The target is RelE, the toxin of an addiction module from Gammaproteobacteria. Its site is a mostly helical surface, with some strand and loop, where nonpolar side chains are bordered by charged ones.

The target sequence is: MRIFKTRVFNRWAKGLLSDDILLVSAYQIAAGNFDASLGKKVYKKRIALAGKGKSGGARTIVAYQEGNNIFFVEGFTKDKKDNVTSTEKIALQNAANVYLTLSVTALKKAVTENKLIEIKQGQSRGKT

The starting design, a helical minibinder of 80 residues, is: QEEEEEEEEEEDEEAIEFFFNLMEMMYEALTIAKDDINDNGTDEDKYDKDKKNFNKIMKQFDPVLKEFEKRMEEREKKKQ

Here is the predicted structure of the unmutated complex.
């Protein structure tokens, strides 16, 4: 199972959520541990931020299909956004369909062009 | 009361930013998908099927694009 961030998600998560935290959350989602299904292989997973607990933490939107890769597509915090609208849900579901159906060649090209960022295991010691 | 009004305005601005970022992400995703379809153009039946699926996805984005245009028009009017 390979784990990816969109460029938009990576920009939002910078300084907020480490790759190690995202790695743990990805395996939790793959094991069926998530906070909500938004339909069409789109999931919402809450991640606690320091000193805030689950209700005040980050919400990540994830595309995942059993036996496939995981894509962190976008995120938000509760103090800035309460929930995902139905229009936004449709867009997220369509993005998930695109990412989950990409060929291996398209994934490699997307990573090379910095349109996707792959989270690799064993990067827990990365500083700065 | 004033706190609630301020939060509502702030949520609208942040909701617009989230939506704008979503559109950026969608544009990149569709670009990747279009390139992938073009690279698999050796089978005419497969190419036609993939193109129809791409067009179906594009149609499902029509209401999203209209909402984006509406929000951008409203934002531009507020500045003027």
């Amino acid at each position: 199972m390979r784990i990816f961030k969109t460029r938009v998600f990576n920009r939002w998560a910078k300084g907020l959520l480490s790759d190690d935290i995202l790695l743990v959350s990805a395996y939790q989602i793959a094991a069926g541990n998530f906070d909500a299904s938004l339909g069409k292989k789109v999931y919402k997973k809450r991640i606690a931020l320091a000193g805030k607990g689950k209700s005040g933490g980050a919400r990540t939107i994830v595309a995942y299909q059993e036996g496939n890769n995981i894509f962190f597509v976008e995120g938000f915090t509760k103090d800035k956004k309460d929930n995902v609208t139905s229009t936004e849900k449709i867009a997220l579901q369509n993005a998930a369909n695109v990412y989950l159906t990409l060929s291996v060649t398209a994934l490699k090209k997307a990573v090379t062009e910095n349109k996707l960022i792959e989270i690799k295991q064993g990067q827990s010691r990365g500083k700065t | 009361q004033e706190e609630e009004e301020e939060e509502e305005e702030e949520e609208d601005e942040e909701a617009i930013e989230f939506f704008f970022n979503l559109m950026e992400m969608m544009y990149e995703a569709l670009t990747i998908a279009k390139d992938d379809i073009n690279d698999n153009g050796t089978d005419e039946d497969k190419y036609d099927k993939d193109k129809k699926n791409f067009n179906k996805i594009m149609k499902q984005f029509d209401p999203v694009l209209k909402e984006f245009e509406k929000r951008m028009e409203e934002r531009e009017k507020k500045k003027q």

No affinity experiment underlies what follows; structures and outcomes alike are predictions. Each variant is made from the best design so far, the incumbent, and compared with it.

In which direction does Ala33Gly push predicted binding? Nowhere; it stays about put. In the binder's first helix, alanine only grazes target Val98 and Leu102, and glycine does likewise, so the methyl group seems to add little. The starting design remains the incumbent.

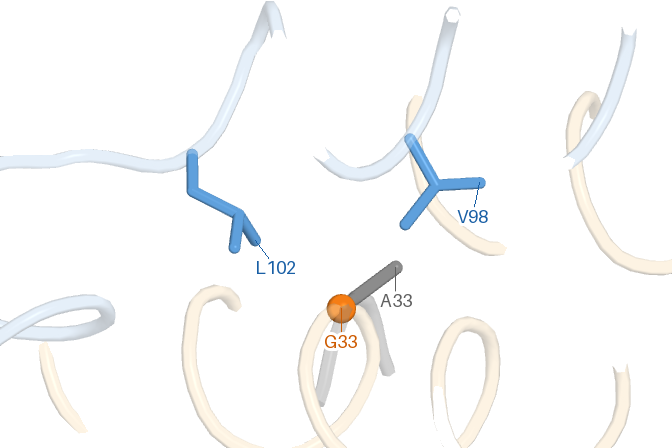
Ala33Gly is shown with target Val98 and Leu102, the old side chain in gray, the new in orange and target residues in blue. The close-ups each come from a single predicted structure, whose polar contacts are dashed; the text goes by what most predictions agree on, which may be fewer bonds.

Would Ile32Phe + Asp36Asn + Val64Tyr likely compromise the binder's hold? Unlikely; the modelled hold stays much the same. Phe32 keeps isoleucine's contacts with target Leu102, Ala110 and Lys115 and adds Tyr99 and Leu116. Asn36 still hydrogen-bonds to target Ser103 but loses the bond to its backbone, while Tyr64 gives up valine's contact with target Thr87. Gains and losses may cancel, and none of the mutations is kept.

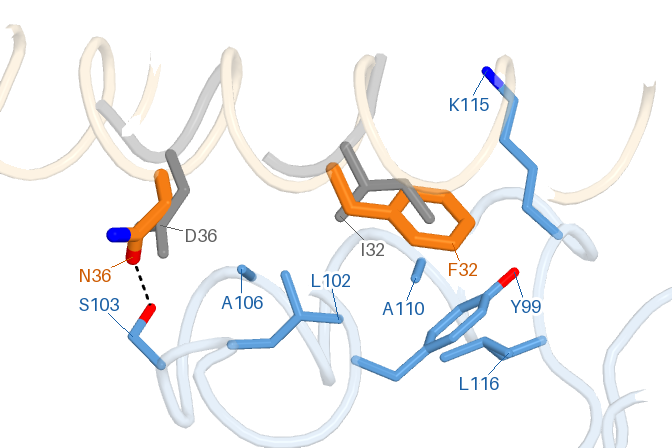
Ile32Phe and Asp36Asn appear with target residues including Tyr99, Leu102, Ser103 and Lys115.

What verdict describes the computed binding consequence of Asn21Ala? None. Asparagine rests against target Val8 and hydrogen-bonds to Arg11, whereas alanine merely brushes Val8 and Glu74. That hydrogen bond appears dispensable, and the incumbent stands.

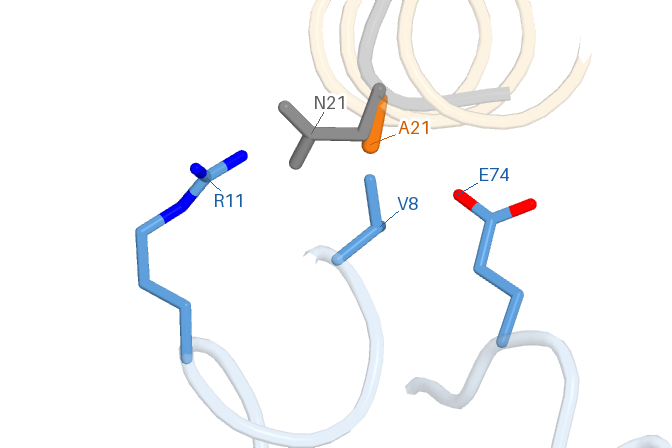
Asn21Ala is shown with target Val8, Arg11 and Glu74.

Which way does Glu28Asp move predicted binding? Neither way to speak of. The shorter side chain no longer lies along target Arg7 but preserves the salt bridge, suggesting that charge matters more than length here. Glu28 stays.

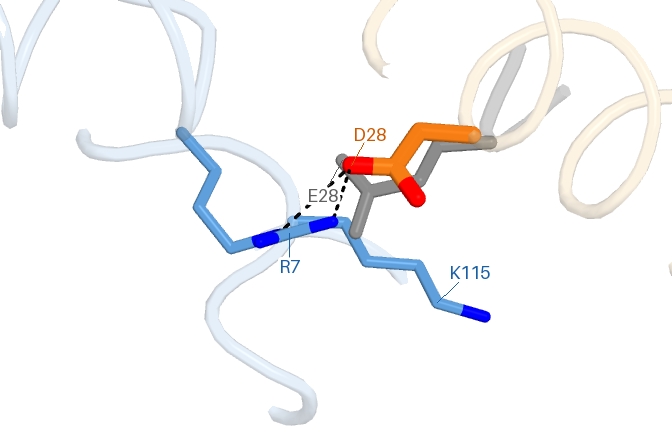
Glu28Asp appears beside target Arg7 and Lys115.

Is Leu22Ile likely to loosen the hold? No; the expected hold is about the same. Both isomers sit against target Glu88, Ala91 and Leu92, so this patch seems to accept either branching pattern. Leucine is retained.

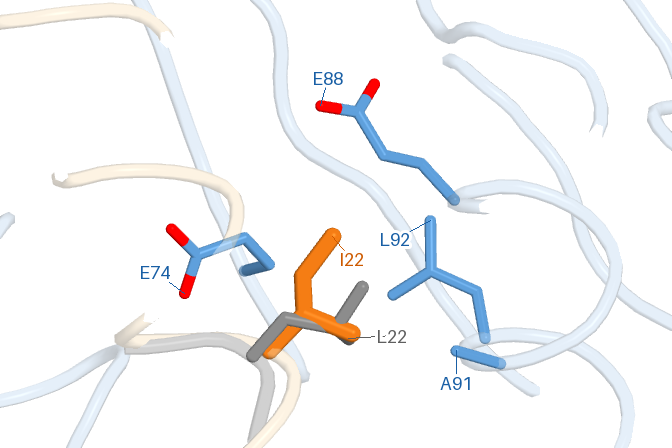
Leu22Ile is drawn with target Glu74, Glu88, Ala91 and Leu92.

What effect does Asn40Glu have on modelled binding? None. Neither side chain engages the target consistently, which probably leaves the added charge without a partner. The incumbent is unchanged.

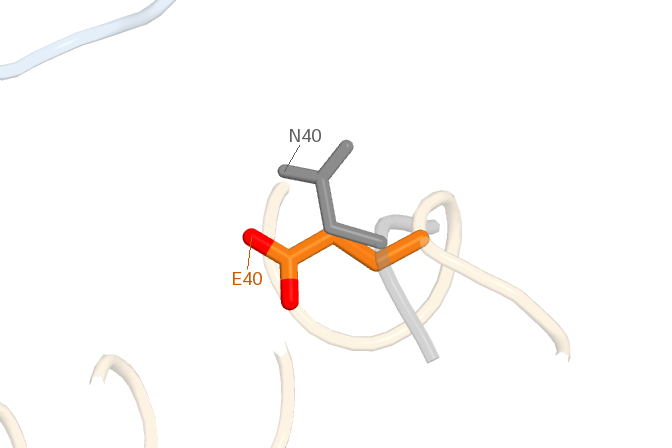
Asn40Glu is shown with no target residue near enough to draw.

In which direction does Asp50Leu push predicted binding? Upward. Aspartate, in the binder's second helix, has no lasting contact with the target, while leucine settles against target Asn94 and Ala95. A nonpolar side chain is cheaper to bury than a carboxylate, which plausibly explains the gain. The pose also shifts, and binder Asn40 and Lys46 gain hydrogen bonds to target Ser103 and Thr101, respectively, so some benefit may be indirect. This variant becomes the incumbent.

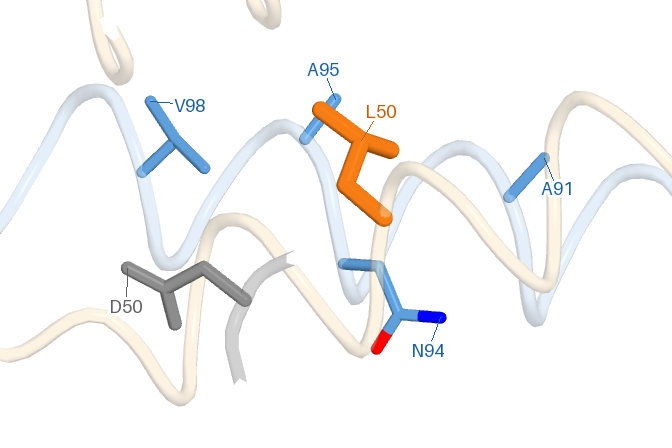
Asp50Leu appears with target Ala91, Asn94, Ala95 and Val98, the old binder laid onto the new pose.

Would Glu11Asn likely compromise the hold? Unlikely; the computed hold hardly moves. Glutamate has no regular partner, and asparagine only skims target Asp79 and Lys80, apparently too lightly to matter. The mutation is set aside.

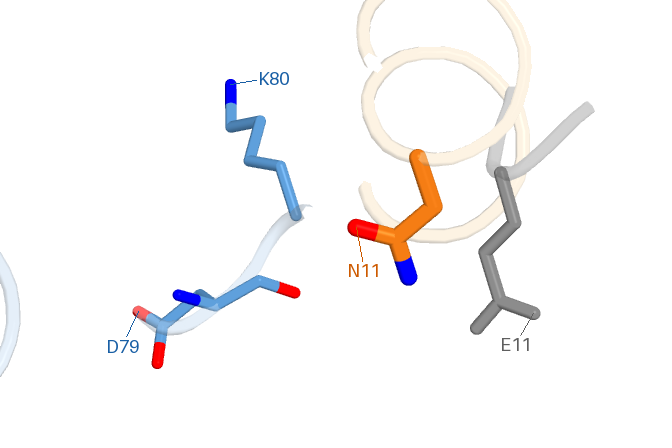
Glu11Asn is shown beside target Asp79 and Lys80.

What word sums up the predicted binding consequence of Glu28Pro? Decline. The salt bridge to target Arg7 disappears, leaving a faint contact with Lys115. Proline also lacks the backbone amide hydrogen that a helix uses for its own bonding. Since aspartate is tolerated here, lost charge, helix strain or both could be responsible. Glu28 stays.

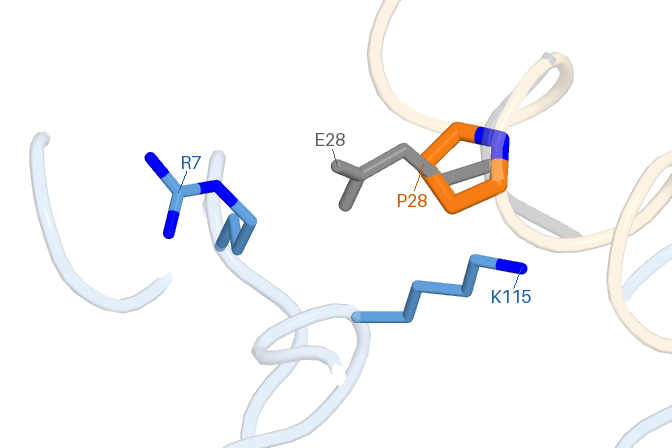
Glu28Pro is drawn with target Arg7 and Lys115.

Where does Phe18His take modelled binding? Nowhere much. Histidine keeps phenylalanine's contacts with target Glu74, Phe76 and Lys81, loses Glu88 and adds a hydrogen bond to Glu74. A polar ring seems a fair substitute, but Phe18 remains.

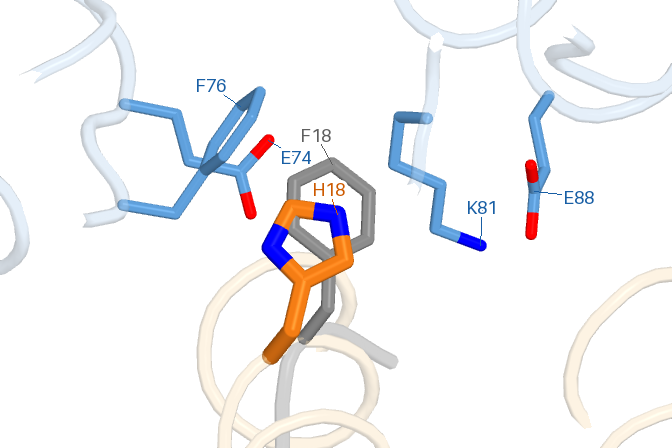
Phe18His appears among target Glu74, Phe76, Lys81 and Glu88.

Is Met25Tyr likely to compromise the hold? Yes; the predicted hold weakens. Methionine lies against target Val8, Val73 and Ala95. Tyrosine loses Val8 but adds target Thr6, Leu92 and Tyr99, plus a hydrogen bond to the backbone of Ala96. These richer contacts do not explain the decline, though a large, rigid ring may fit less comfortably than a flexible chain. The mutation is dropped.

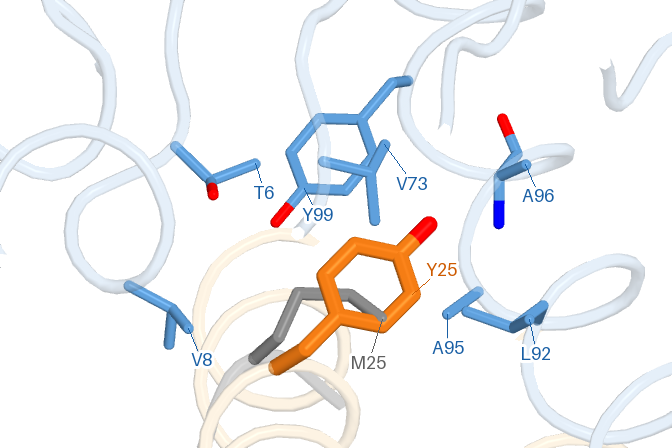
Met25Tyr is shown with target residues including Val8, Val73, Leu92, Ala96 and Tyr99.

What verdict describes the computed binding consequence of Glu7Asp + Glu24Asp + Met25Thr? Improvement. Thr25 trades methionine's nonpolar contacts for a hydrogen bond to Glu74 in a target strand. Asp24 keeps the salt bridge to target Arg11 while letting go of Val8, and binder position 7 has no firm contact before or after. The pose shifts, bringing binder Ala29 against target Ala95 and Val98 and taking away binder Lys46's bonds to target Thr101. Shorter side chains may let the first helix seat better, but no single mutation can be credited. All three enter the new incumbent.

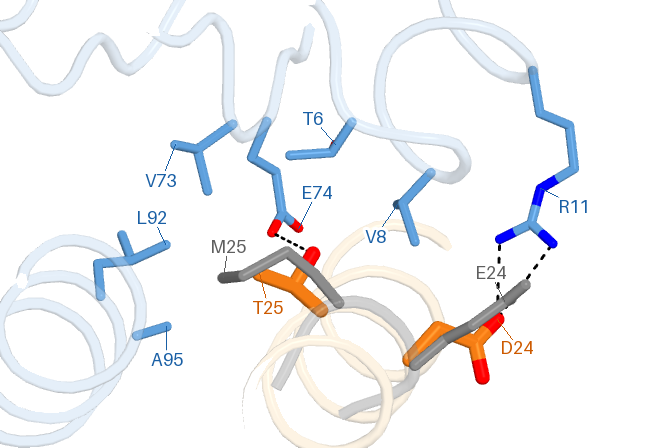
Met25Thr and Glu24Asp appear with target residues including Val8, Arg11, Val73 and Glu74.

In which direction does Lys46Gln push predicted binding? Steeply downward. Neither lysine nor glutamine holds a stable contact with the target, so direct contacts cannot explain the fall. Farther along the second helix, binder Asn53 loses its hydrogen bond to target Asn97, and binder Lys56 loses its backbone hydrogen bond and close contact with target Asn94. Lys46 may help position this helix, and it stays.

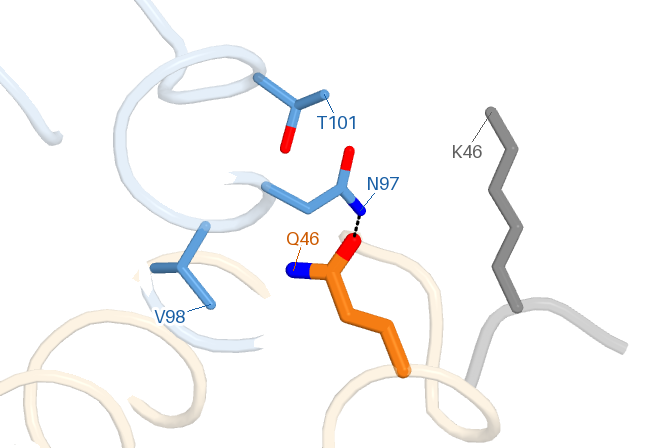
Lys46Gln is shown with target Asn97, Val98 and Thr101, the old binder superimposed on the new pose.

Would Glu11Asp + Glu14Tyr + Glu67Gln likely compromise the hold? Yes; the modelled hold loosens. Asp11 scarcely reaches target Lys80, which glutamate leans on, and Tyr14 meets that lysine in place of Lys78. Gln67 loses glutamate's hydrogen bond to target Thr85 and its contact with Thr87, although it removes a negative charge near Glu88. The bonds to target Asn94 and Asn97 vanish again. These losses may outweigh any relief from repulsion, but the blame cannot be apportioned. The incumbent stands.

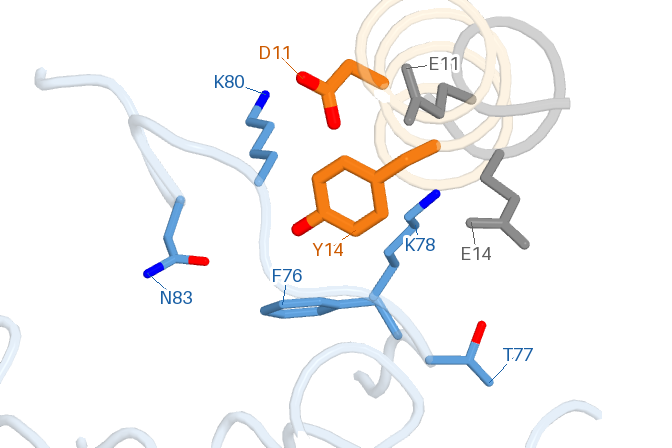
Glu14Tyr and Glu11Asp are drawn with target Phe76, Thr77, Lys78, Lys80 and Asn83.

What is the expected binding consequence of Asp24Pro? Decline. Proline forfeits the salt bridge to target Arg11 and only grazes Val8, and the bonds to target Asn94 and Asn97 are lost once more. As at binder position 28, removing an acid and disturbing the helix are both plausible causes. Asp24 is retained.

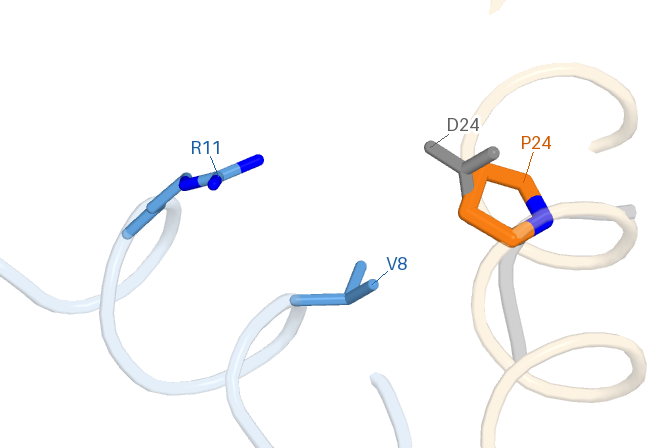
Asp24Pro appears beside target Val8 and Arg11.

Which way does Asn53Gln move predicted binding? It stays roughly level. Asparagine hydrogen-bonds to target Asn97; the longer glutamine bonds to that residue's backbone and to target Thr101, and touches Val98. Either amide seems to serve, and Asn53 stays.

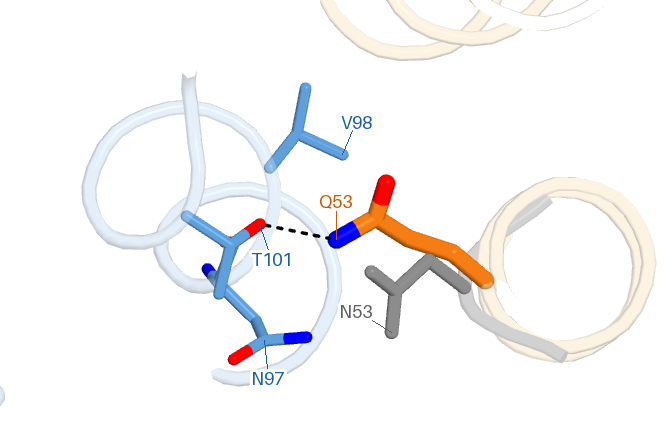
Asn53Gln is shown with target Asn97, Val98 and Thr101.

Is Lys70Val likely to compromise the hold? Unlikely; the hold is predicted to tighten. Neither residue at this second-helix position has a persistent target contact, and elsewhere binder Ala29 and Ile57 lose touch with target Val98 and Ala95, respectively. The contacts leave the gain unexplained. This variant becomes the incumbent.

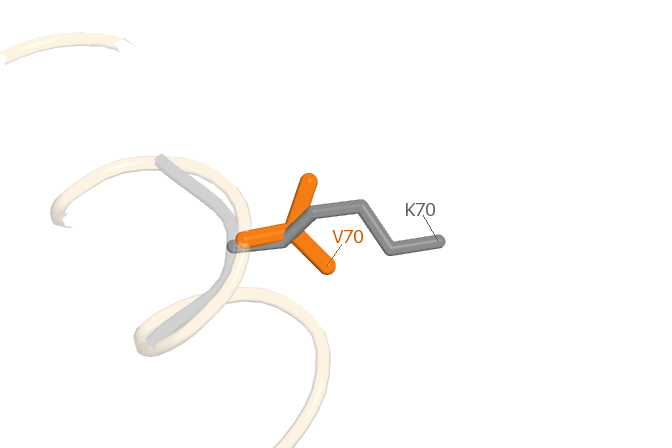
Lys70Val appears with no target residue close enough to draw.

What verdict describes the computed binding consequence of Glu28Asp in this incumbent? None. Both acids form the salt bridge to target Arg7, again suggesting that either length will do. Glu28 is kept.

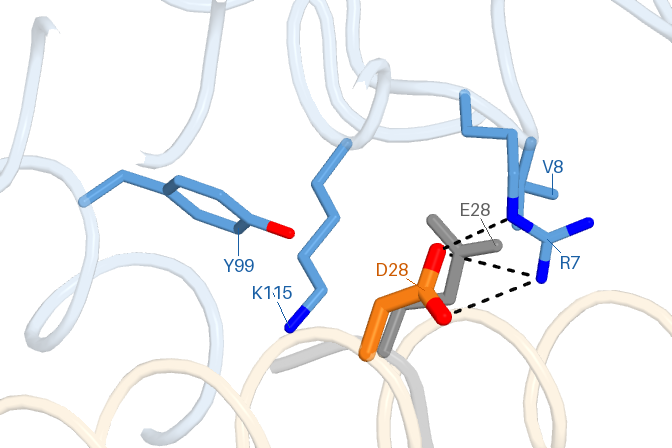
Glu28Asp is drawn with target Arg7, Val8, Tyr99 and Lys115.

The best design overall carries Glu7Asp + Glu24Asp + Met25Thr + Asp50Leu + Lys70Val. It is predicted to bind far better than the start, and its interface is modelled with confidence.

Its sequence is: QEEEEEDEEEEDEEAIEFFFNLMDTMYEALTIAKDDINDNGTDEDKYDKLKKNFNKIMKQFDPVLKEFEVRMEEREKKKQ

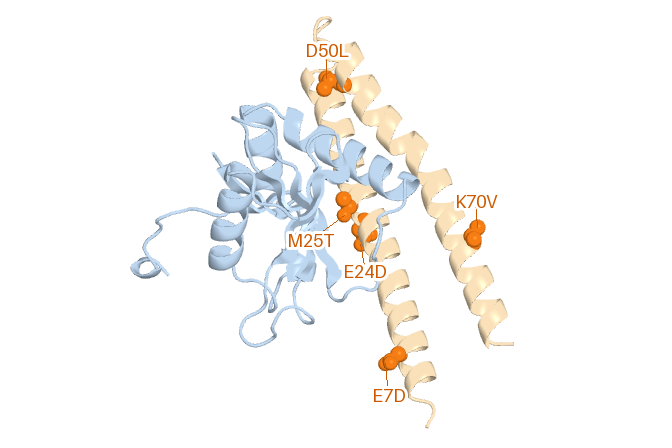
The whole final complex shows the target in pale blue and the binder in pale orange, with side chains that differ from the start as orange spheres.

The predictions favor a binder whose first helix lays nonpolar side chains along the site. They accept a phenylalanine or histidine ring at binder position 18 against target Phe76, and leucine or isoleucine at 22 against target Leu92, with a large hydrophobic residue at 32 near target Tyr99 and Leu102. At binder position 25, bulky tyrosine is disfavored, while the best design has a small threonine bonded to target Glu74, though that mutation is never tested alone. Acids of either length at binder positions 24 and 28 pair with target Arg11 and Arg7, and proline is best avoided at both.

On the binder's second helix, the predictions favor leucine over aspartate at 50, valine over lysine at 70, and especially lysine over glutamine at 46, although none of these keeps a regular target contact in the final pose. They also appear to favor an amide at binder position 53 bonded to target Asn97, and the backbone of binder Lys56 bonded to target Asn94, since these bonds vanish together in several poorer variants. Binder Glu67 bonds to target Thr85 and Thr87, and Glu11Asp + Glu14Tyr + Glu67Gln is a combination to avoid. Enlarging a side chain just to reach more of the target brings no predicted reward in these variants; the models favor unbroken helices, a comfortable nonpolar fit and acids facing the target's arginines.